This is a walk-through of edits to a nanobody aimed at a galectin from Clupeocephala; the target sequence may be one domain of a longer protein.

Target, galectin: MVFTVKDMTFKAGQELTISGKPKSGCSLFSINIGHDADNIALHFNPRFNYKSDSNIIICNSNQGGWGQEQREHSFPFDQDESFKVVFTFNNDQFYIKLPNGTMLSFPNRFGDDGFKHIDVQGDVKVQGIKIK

Starting nanobody, numbered sequentially along the chain: QVQLVESGGGLVQAGGSLRLSCAASGRTDSIDHMGWFRQAPGKEREFVAVVRWSTGSTDYAHSVKGRFTISRDNAKNTVYLQMNSLKPEDTAVYYCAVTLYEPGYIRRFYWGQGTQVTVSS

Backbone model:
Amino acid sequence: MVFTVKDMTFKAGQELTISGKPKSGCSLFSINIGHDADNIALHFNPRFNYKSDSNIIICNSNQGGWGQEQREHSFPFDQDESFKVVFTFNNDQFYIKLPNGTMLSFPNRFGDDGFKHIDVQGDVKVQGIKIK
Amino acid sequence: QVQLVESGGGLVQAGGSLRLSCAASGRTDSIDHMGWFRQAPGKEREFVAVVRWSTGSTDYAHSVKGRFTISRDNAKNTVYLQMNSLKPEDTAVYYCAVTLYEPGYIRRFYWGQGTQVTVSS
Repeated sequence: MVFTVKDMTFKAGQELTISGKPKSGCSLFSINIGHDADNIALHFNPRFNYKSDSNIIICNSNQGGWGQEQREHSFPFDQDESFKVVFTFNNDQFYIKLPNGTMLSFPNRFGDDGFKHIDVQGDVKVQGIKIK
Repeated sequence: QVQLVESGGGLVQAGGSLRLSCAASGRTDSIDHMGWFRQAPGKEREFVAVVRWSTGSTDYAHSVKGRFTISRDNAKNTVYLQMNSLKPEDTAVYYCAVTLYEPGYIRRFYWGQGTQVTVSS
């Protein structure tokens, strides 16, 4: 399942809030922010169970190939439970507020101040997308 | 474990100035970014200012640009926030924040206990 946001641009200093509910049996899902499907500045990828990964968040970028992934063991997601994740960024960093209040920082490897592509992939019911 | 100790908060009249300090200890050879967030009662914690430790490059929230200046002393693992032209809306608990570089792991913010800044009209 891919849910793509159309006609929205996420600009530096704005807050992007994604609300969703992972489905029963969800293996992983991702929230992707970038310029298009092939140019992703932030791939935010919670994994319940995928290959050797269990209850871990993977973050990465993709520009002509995946960059070096970064891992986070705080895993405040459950199947069949709604979540809210808040993103903001500047030219240097993405800031990610997890559902449990933990705040993460991931480098903005593109260095851009605006992204027009937002999608949600995987077995997740998207409940809301808001930029403010 | 990294530990952060803030100081310099207090009560100040609108238009006044304060200087916050934050010293880091433990794991200081791994500092990636260091800076400040703030939280007013009933509001979300918000970004204020940050310095990239390796380069000294700085970034600021739009609401504080031109009024606040972040600086660092690498030898003391200390960051400062000079706050000028303070407004009542700057009233908040100010939290020192640090991210540490850990290969293969996303950078998590580590927080100080916070220091209260109150700006009276």

All the structures here are computed models, and whether each change raised, lowered or preserved binding was likewise judged by computation, not measured.

### Variant 1: F109I

F109I rendered the binder far more potent at binding the target, by prediction, and became the running best. Position 109 is in CDR3. Phe109 had lain against the target's Tyr95, Met103, Leu104 and Ser105, all on strands, and its backbone hydrogen-bonded with the backbone of Met103. Ile109 kept that backbone bond and its contacts with Tyr95 and Met103, but no longer reached Leu104 or Ser105. The gain therefore came with fewer contacts, not more. One inference is that a smaller, non-aromatic side chain suited this greasy patch better than a bulky ring.

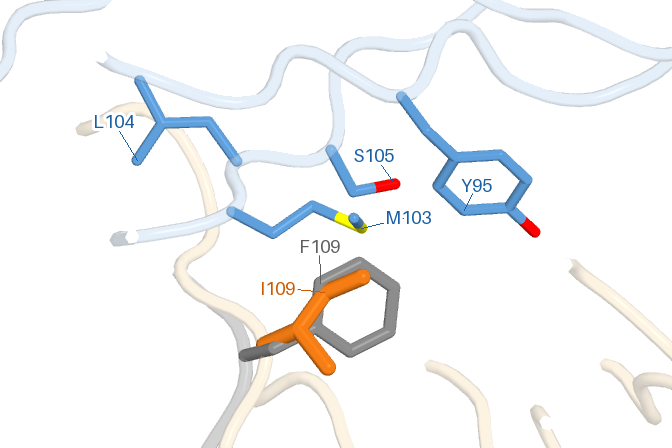
Close-up of F109I, with the old side chain in gray, the new one in orange and the target's Tyr95, Met103, Leu104 and Ser105 in blue. Only one of the repeated predictions is pictured each time, with dashes for its possible hydrogen bonds; some don't hold up in repeat predictions, and the text doesn't count them.

### Variant 2: R108L

R108L vs. the running best: far weaker, as predicted, so Arg108 was kept. This CDR3 residue sits beside the one just changed. Its positive charge formed a salt bridge with the target's Glu72, and its side chain also rested against Thr102 and Leu104. The model did not place the Leu108 variant reliably, so its new contacts cannot be read. Still, leucine has no charge with which to answer Glu72, and losing that attraction probably contributed to the drop.

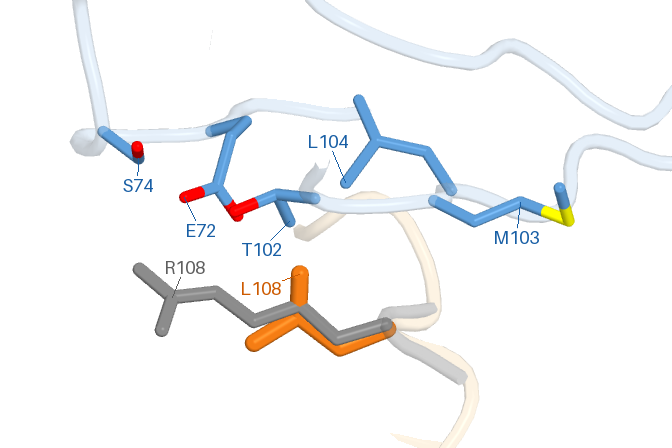
Close-up of R108L, with the target's Glu72, Ser74, Thr102, Met103 and Leu104.

### Variant 3: Y105T

After Y105T, the binder was predicted to hold on to the target about as tightly as the running best did. The edit was not carried forward. Tyr105, in CDR3, had lain against the target's Arg71 and His73. The much smaller Thr105 only grazed Gln70 and Arg71. Since so much contact was given up at so little predicted cost, the tyrosine ring was probably adding little to binding.

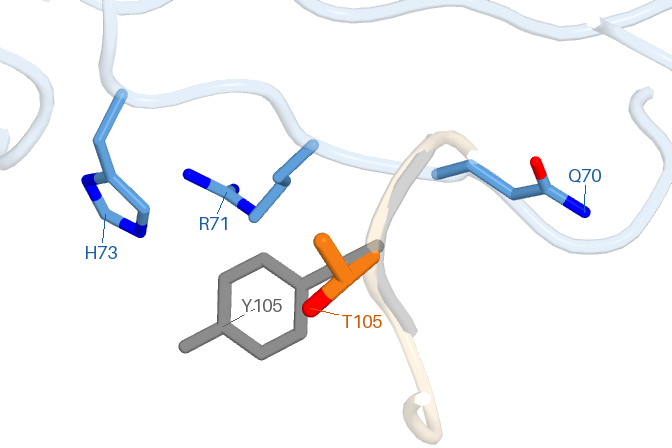
Close-up of Y105T, with the target's Gln70, Arg71 and His73.

### Variant 4: T55S

T55S rendered the binder neither more nor less potent at binding the target, according to the prediction, and Thr55 stayed. This CDR2 residue had no lasting contact with the target, and neither did Ser55. The two side chains are also alike, both small and both carrying a hydroxyl, so a flat result is what one would expect from a conservative swap away from the contact surface.

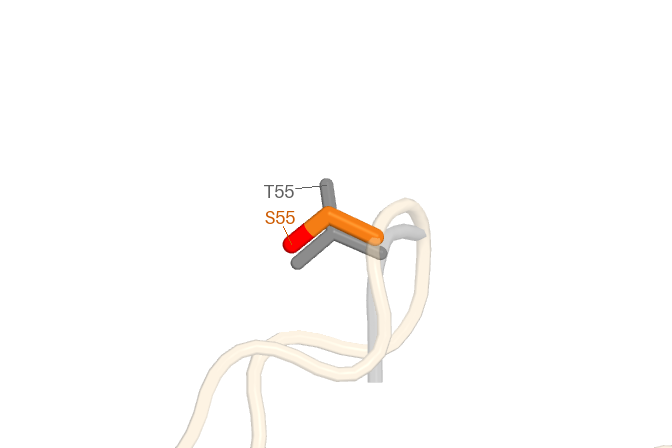
Close-up of T55S, where no target residue is close enough to be drawn.

### Variant 5: D59T

D59T vs. the running best: far stronger, as predicted. The edit was carried forward on top of Ile109. Asp59, in CDR2, had rested against the target's Asn90. Thr59 kept that contact and added one with Asp92, a loop residue. Elsewhere, the binder's Glu44 came up against Glu15 of the target, while the binder's His33 lost its packing against Gln93. A likely reason for the gain is charge: aspartate put a negative group near the target's own negative Asp92, and threonine is neutral.

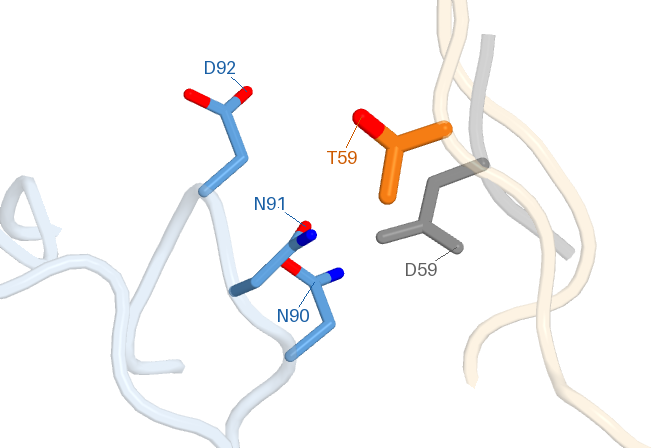
Close-up of D59T, with the target's Asn90, Asn91 and Asp92.

### Variant 6: R107N

After R107N, the binder was predicted to hold on to the target more loosely than the running best did, and Arg107 was retained. At this CDR3 position, the recorded contact is a hydrogen bond between the binder's backbone and that of the target's Ser105. Asn107 preserved it, and the binder's His33 even gained packing against Asp92 and Gln93. The contacts therefore do not explain the loss. Asparagine is shorter than arginine and uncharged, which may matter in a way the contacts do not capture.

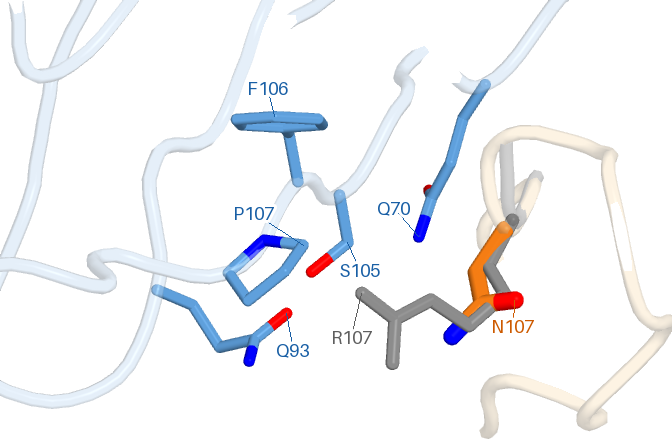
Close-up of R107N, with the target's Gln70, Gln93, Ser105, Phe106 and Pro107.

### Variant 7: H33K

H33K rendered the binder far less potent at binding the target, the prediction said, so His33 stayed in place. His33, in CDR1, hydrogen-bonded to the target's Asp92. Lysine is positively charged and might have been expected to suit an acidic partner, but the variant's pose was too uncertain to show whether the two ever met. What can be said is that a long, flexible, charged chain did not stand in for the histidine ring here; the contacts do not tell us why.

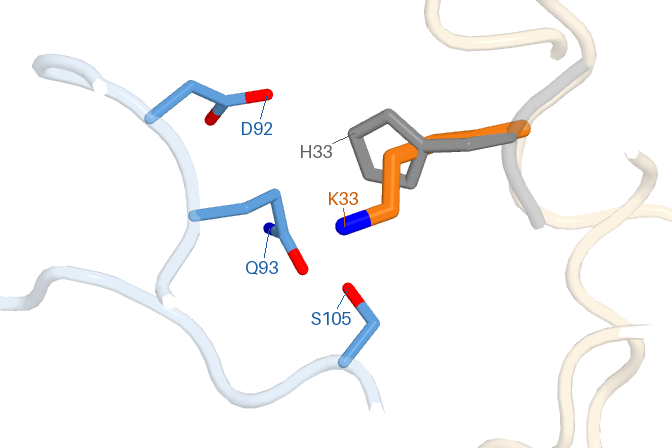
Close-up of H33K, the variant laid onto the earlier design's pose, with the target's Asp92, Gln93 and Ser105.

### Variant 8: G104P

G104P vs. the running best: far weaker, in the model's estimate, and Gly104 was kept. This CDR3 glycine took part in a backbone-to-backbone hydrogen bond with the target's Arg71, and the modelled Pro104 still showed that bond. Neighboring residues even gained contacts: Ile106 with Gln70, and Arg107 with both Gln70 and Ser105. The contacts, then, do not account for the loss. Proline is much more rigid than glycine, so one possibility is that it strained the loop.

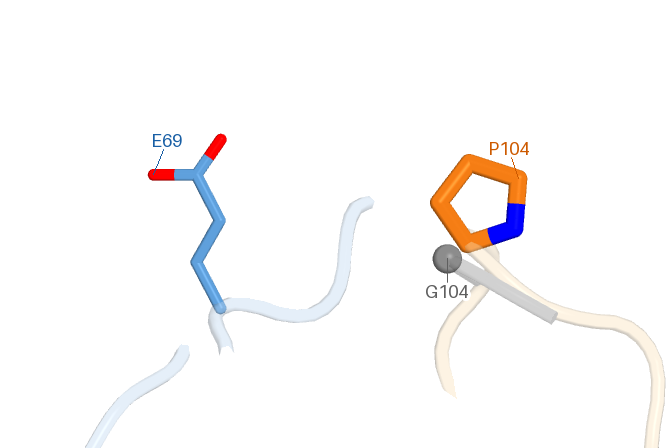
Close-up of G104P, with the target's Glu69.

### Variant 9: R107L

After R107L, the binder was predicted to hold on to the target far more loosely than the running best did. Arg107 stayed again. As with asparagine, the backbone hydrogen bond to Ser105 survived. This time the binder's Ile106 lost its packing against Ser105 and Phe106, while His33 gained a contact with Asp92. Leucine and asparagine differ in polarity, but both lack arginine's positive charge, so that charge may be what position 107 contributes, even though no partner for it appears among the contacts.

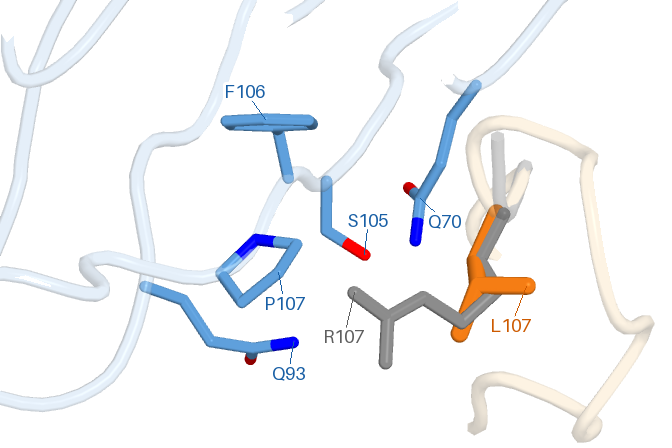
Close-up of R107L, with the target's Gln70, Gln93, Ser105, Phe106 and Pro107.

### Variant 10: R108Q

R108Q rendered the binder less potent at binding the target, by prediction, and was not kept. Arg108 had its salt bridge with Glu72 and its packing against Thr102. Gln108 held on to the Thr102 contact but lost the salt bridge. Glutamine is polar and fairly long, yet neutral, which again suggests that the charge matters here. The predicted loss was smaller than with leucine.

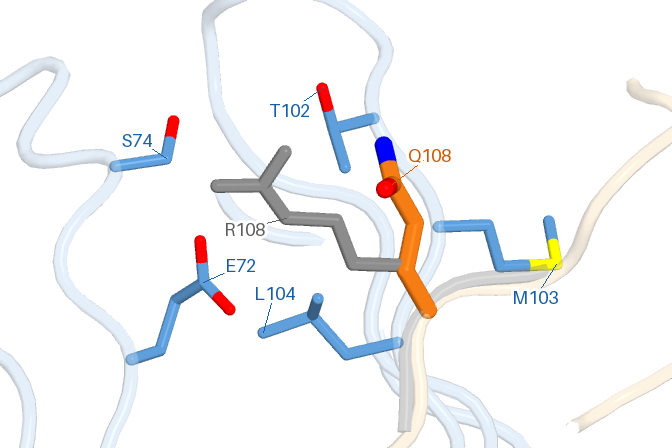
Close-up of R108Q, with the target's Glu72, Ser74, Thr102, Met103 and Leu104.

### Variant 11: R52G

R52G vs. the running best: far weaker, as predicted, leaving Arg52 in the design. This CDR2 arginine formed a salt bridge with the target's Asp92, the same loop residue that His33 engages. The variant had no dependable pose, so no new contacts can be described. Glycine has no side chain beyond a hydrogen, however, and cannot form that salt bridge, which is the likeliest source of the loss.

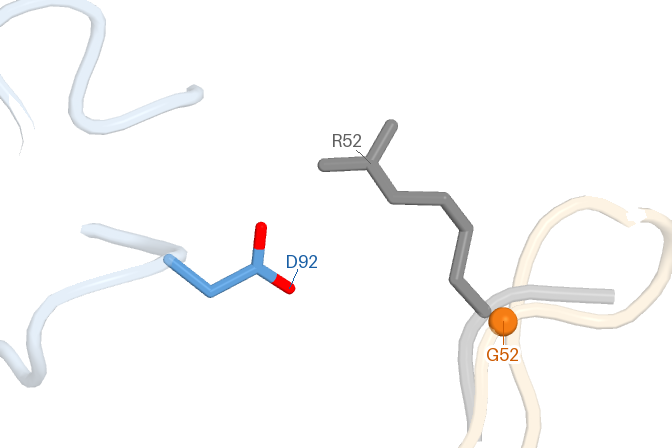
Close-up of R52G, the variant laid onto the earlier design's pose, with the target's Asp92.

### Variant 12: I109V

After I109V, the binder was predicted to hold on to the target more tightly than the running best did, and the edit was carried forward alongside Thr59. Val109 kept everything Ile109 had: contact with Tyr95 and Met103, and the backbone hydrogen bond with Met103. In CDR1, His33 gained packing against Asp92 and Gln93. Valine is slightly smaller than isoleucine, so the result is in keeping with the idea that a compact aliphatic side chain fits well here.

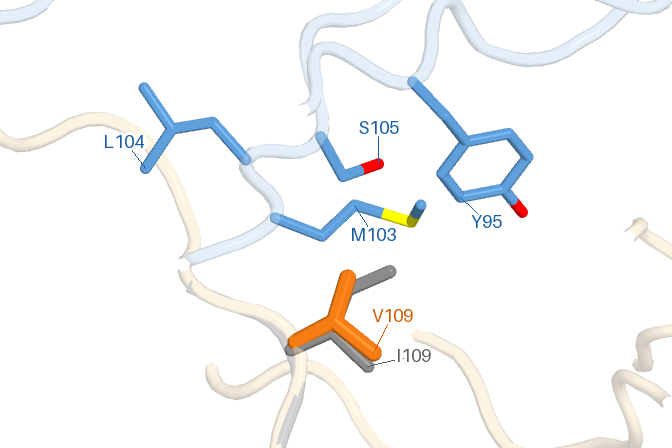
Close-up of I109V, with the target's Tyr95, Met103, Leu104 and Ser105.

### Variant 13: V109F

V109F rendered the binder far less potent at binding the target, again by prediction, and Val109 remained. This edit put back the starting residue, now with Thr59 in place. Phe109 regained contact with Leu104 and Ser105 while keeping Tyr95, Met103 and the backbone bond. Yet the binder's Glu44 lost its contact with Glu15, and Phe47 lost its contact with Asn90. The ring touched more of the target locally, but its bulk may have cost contacts elsewhere.

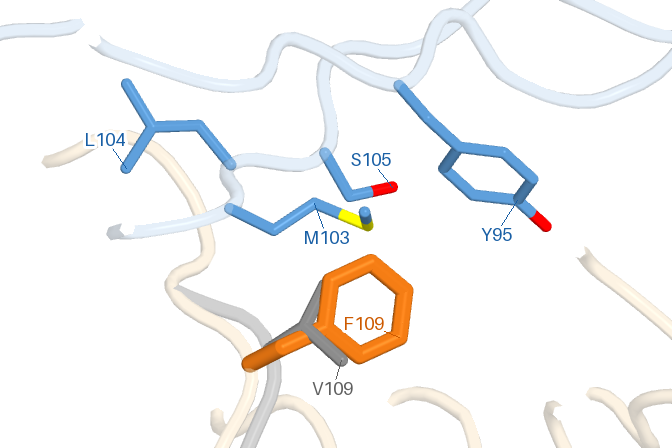
Close-up of V109F, with the target's Tyr95, Met103, Leu104 and Ser105.

### Variant 14: R108S

R108S vs. the running best: far weaker, on the computed evidence, so Arg108 held its place. Ser108 made only glancing contact with Glu72, Met103 and Leu104, and the salt bridge was gone. The disturbance spread: His33 exchanged its hydrogen bond to Asp92 for one to Tyr95, and Phe47 lost its packing against Tyr95. Serine is both short and neutral, so it could replace neither the reach nor the charge of arginine.

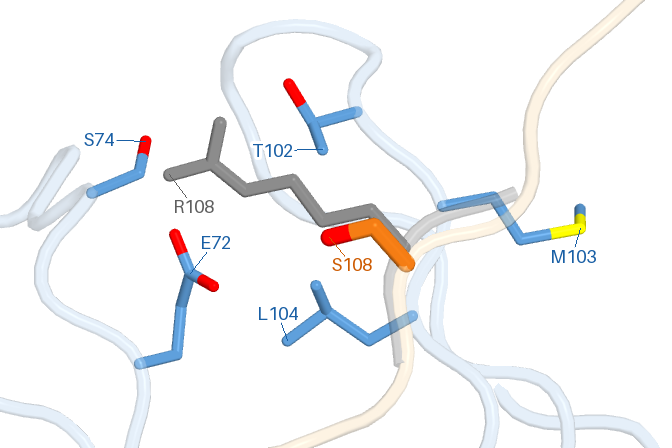
Close-up of R108S, with the target's Glu72, Ser74, Thr102, Met103 and Leu104.

### Variant 15: T59I

After T59I, the binder was predicted to hold on to the target about as tightly as the running best did, and Thr59 was kept. Thr59 rested against Asn90; Ile59 touched both Asn90 and Asp92. Against that, His33 lost its packing on Asp92, and Phe47 lost its contact with Asn90. Both side chains are neutral, and the hydroxyl that threonine has and isoleucine lacks seems to have mattered little.

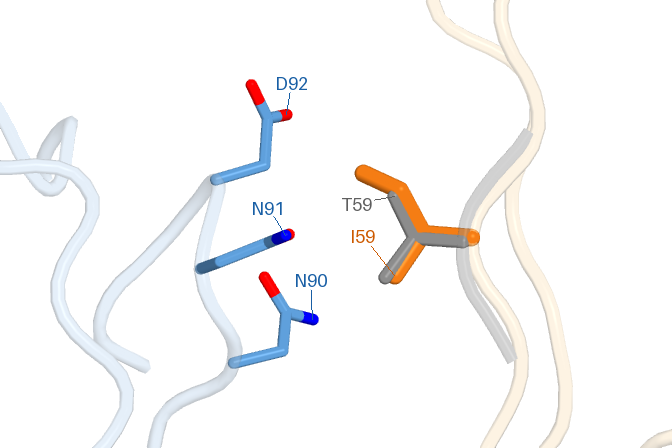
Close-up of T59I, with the target's Asn90, Asn91 and Asp92.

### Variant 16: T59D

T59D rendered the binder far less potent at binding the target, as modelled, and was set aside. Asp59 still touched Asn90, and its side chain gained a hydrogen bond to the backbone of Asn91. Even so, His33 gave up its hydrogen bond and packing with Asp92, bonding to Tyr95 instead. The extra bond did not make up for the change. Repulsion between Asp59 and the target's nearby Asp92 is a reasonable explanation.

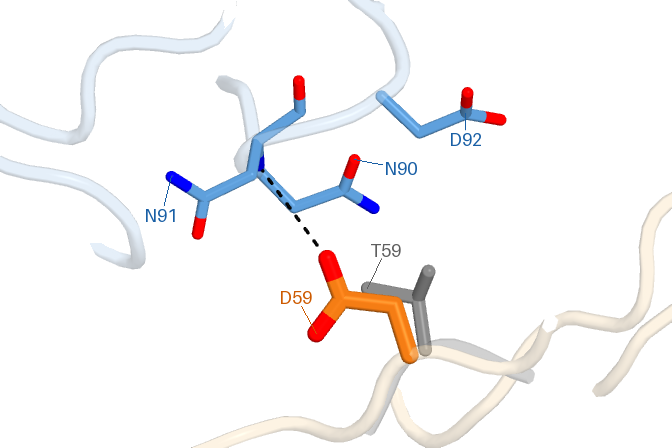
Close-up of T59D, with the target's Asn90, Asn91 and Asp92.

### Variant 17: I106W

I106W vs. the running best: far weaker, as predicted, and Ile106 was kept. In the middle of CDR3, Ile106 had nestled against Cys59, Glu72, Leu104, Ser105 and Phe106 of the target, with a backbone hydrogen bond to Arg71. Trp106 lay against Arg71, Glu72 and His73 instead, and that backbone bond disappeared. So did Gly104's bond with Arg71 and Arg108's contact with Thr102. Tryptophan was probably too large for the space isoleucine had filled.

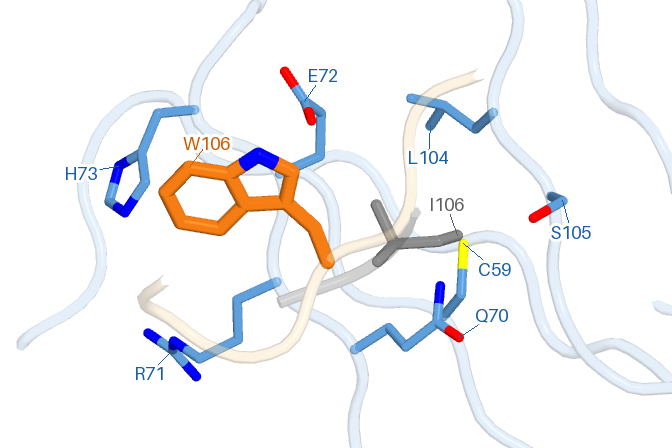
Close-up of I106W, with the target's Cys59, Gln70, Arg71, Glu72, His73, Leu104 and Ser105.

### The best design

The best design overall was the one made by I109V. It differs from the start by D59T and F109V, and was predicted to bind far more strongly than the start.

Best design: QVQLVESGGGLVQAGGSLRLSCAASGRTDSIDHMGWFRQAPGKEREFVAVVRWSTGSTTYAHSVKGRFTISRDNAKNTVYLQMNSLKPEDTAVYYCAVTLYEPGYIRRVYWGQGTQVTVSS

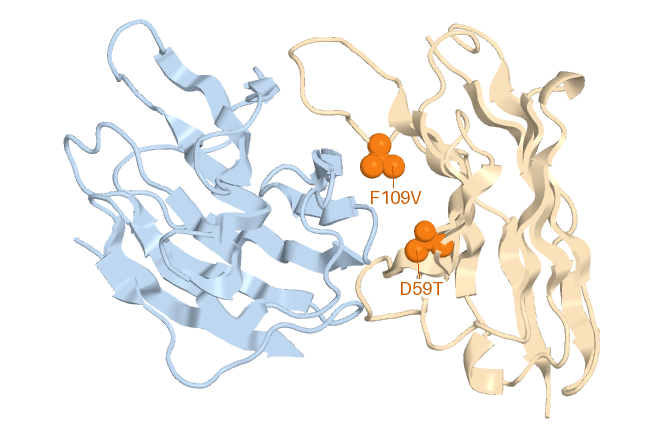
The whole final complex, with the target in pale blue, the binder in pale orange and the side chains that differ from the start as orange spheres.

### What this target wants from a binder

The predictions favor a CDR3 that runs along the target's strands, with a compact aliphatic residue at 109 against Tyr95 and Met103. Valine did better than isoleucine, and both did better than phenylalanine, so more contact was not the same as better binding. Position 106 favors isoleucine over tryptophan, the only alternative tried.

Charge matters around this core. Arg108 faces Glu72, and leucine, glutamine and serine were all predicted to be worse there. Arg52 faces Asp92, though only glycine was tested in its place. Arg107 is also best kept, although its contacts do not show why.

Near Asp92, position 59 favors a neutral side chain: threonine and isoleucine came out about equal, while aspartate was far worse both times it was compared with threonine. His33 is better left alone than changed to lysine, and Gly104 better left than changed to proline. Positions 55 and 105 tolerated the single edit tried at each, which makes them reasonable places to vary the sequence but unpromising places to look for gains.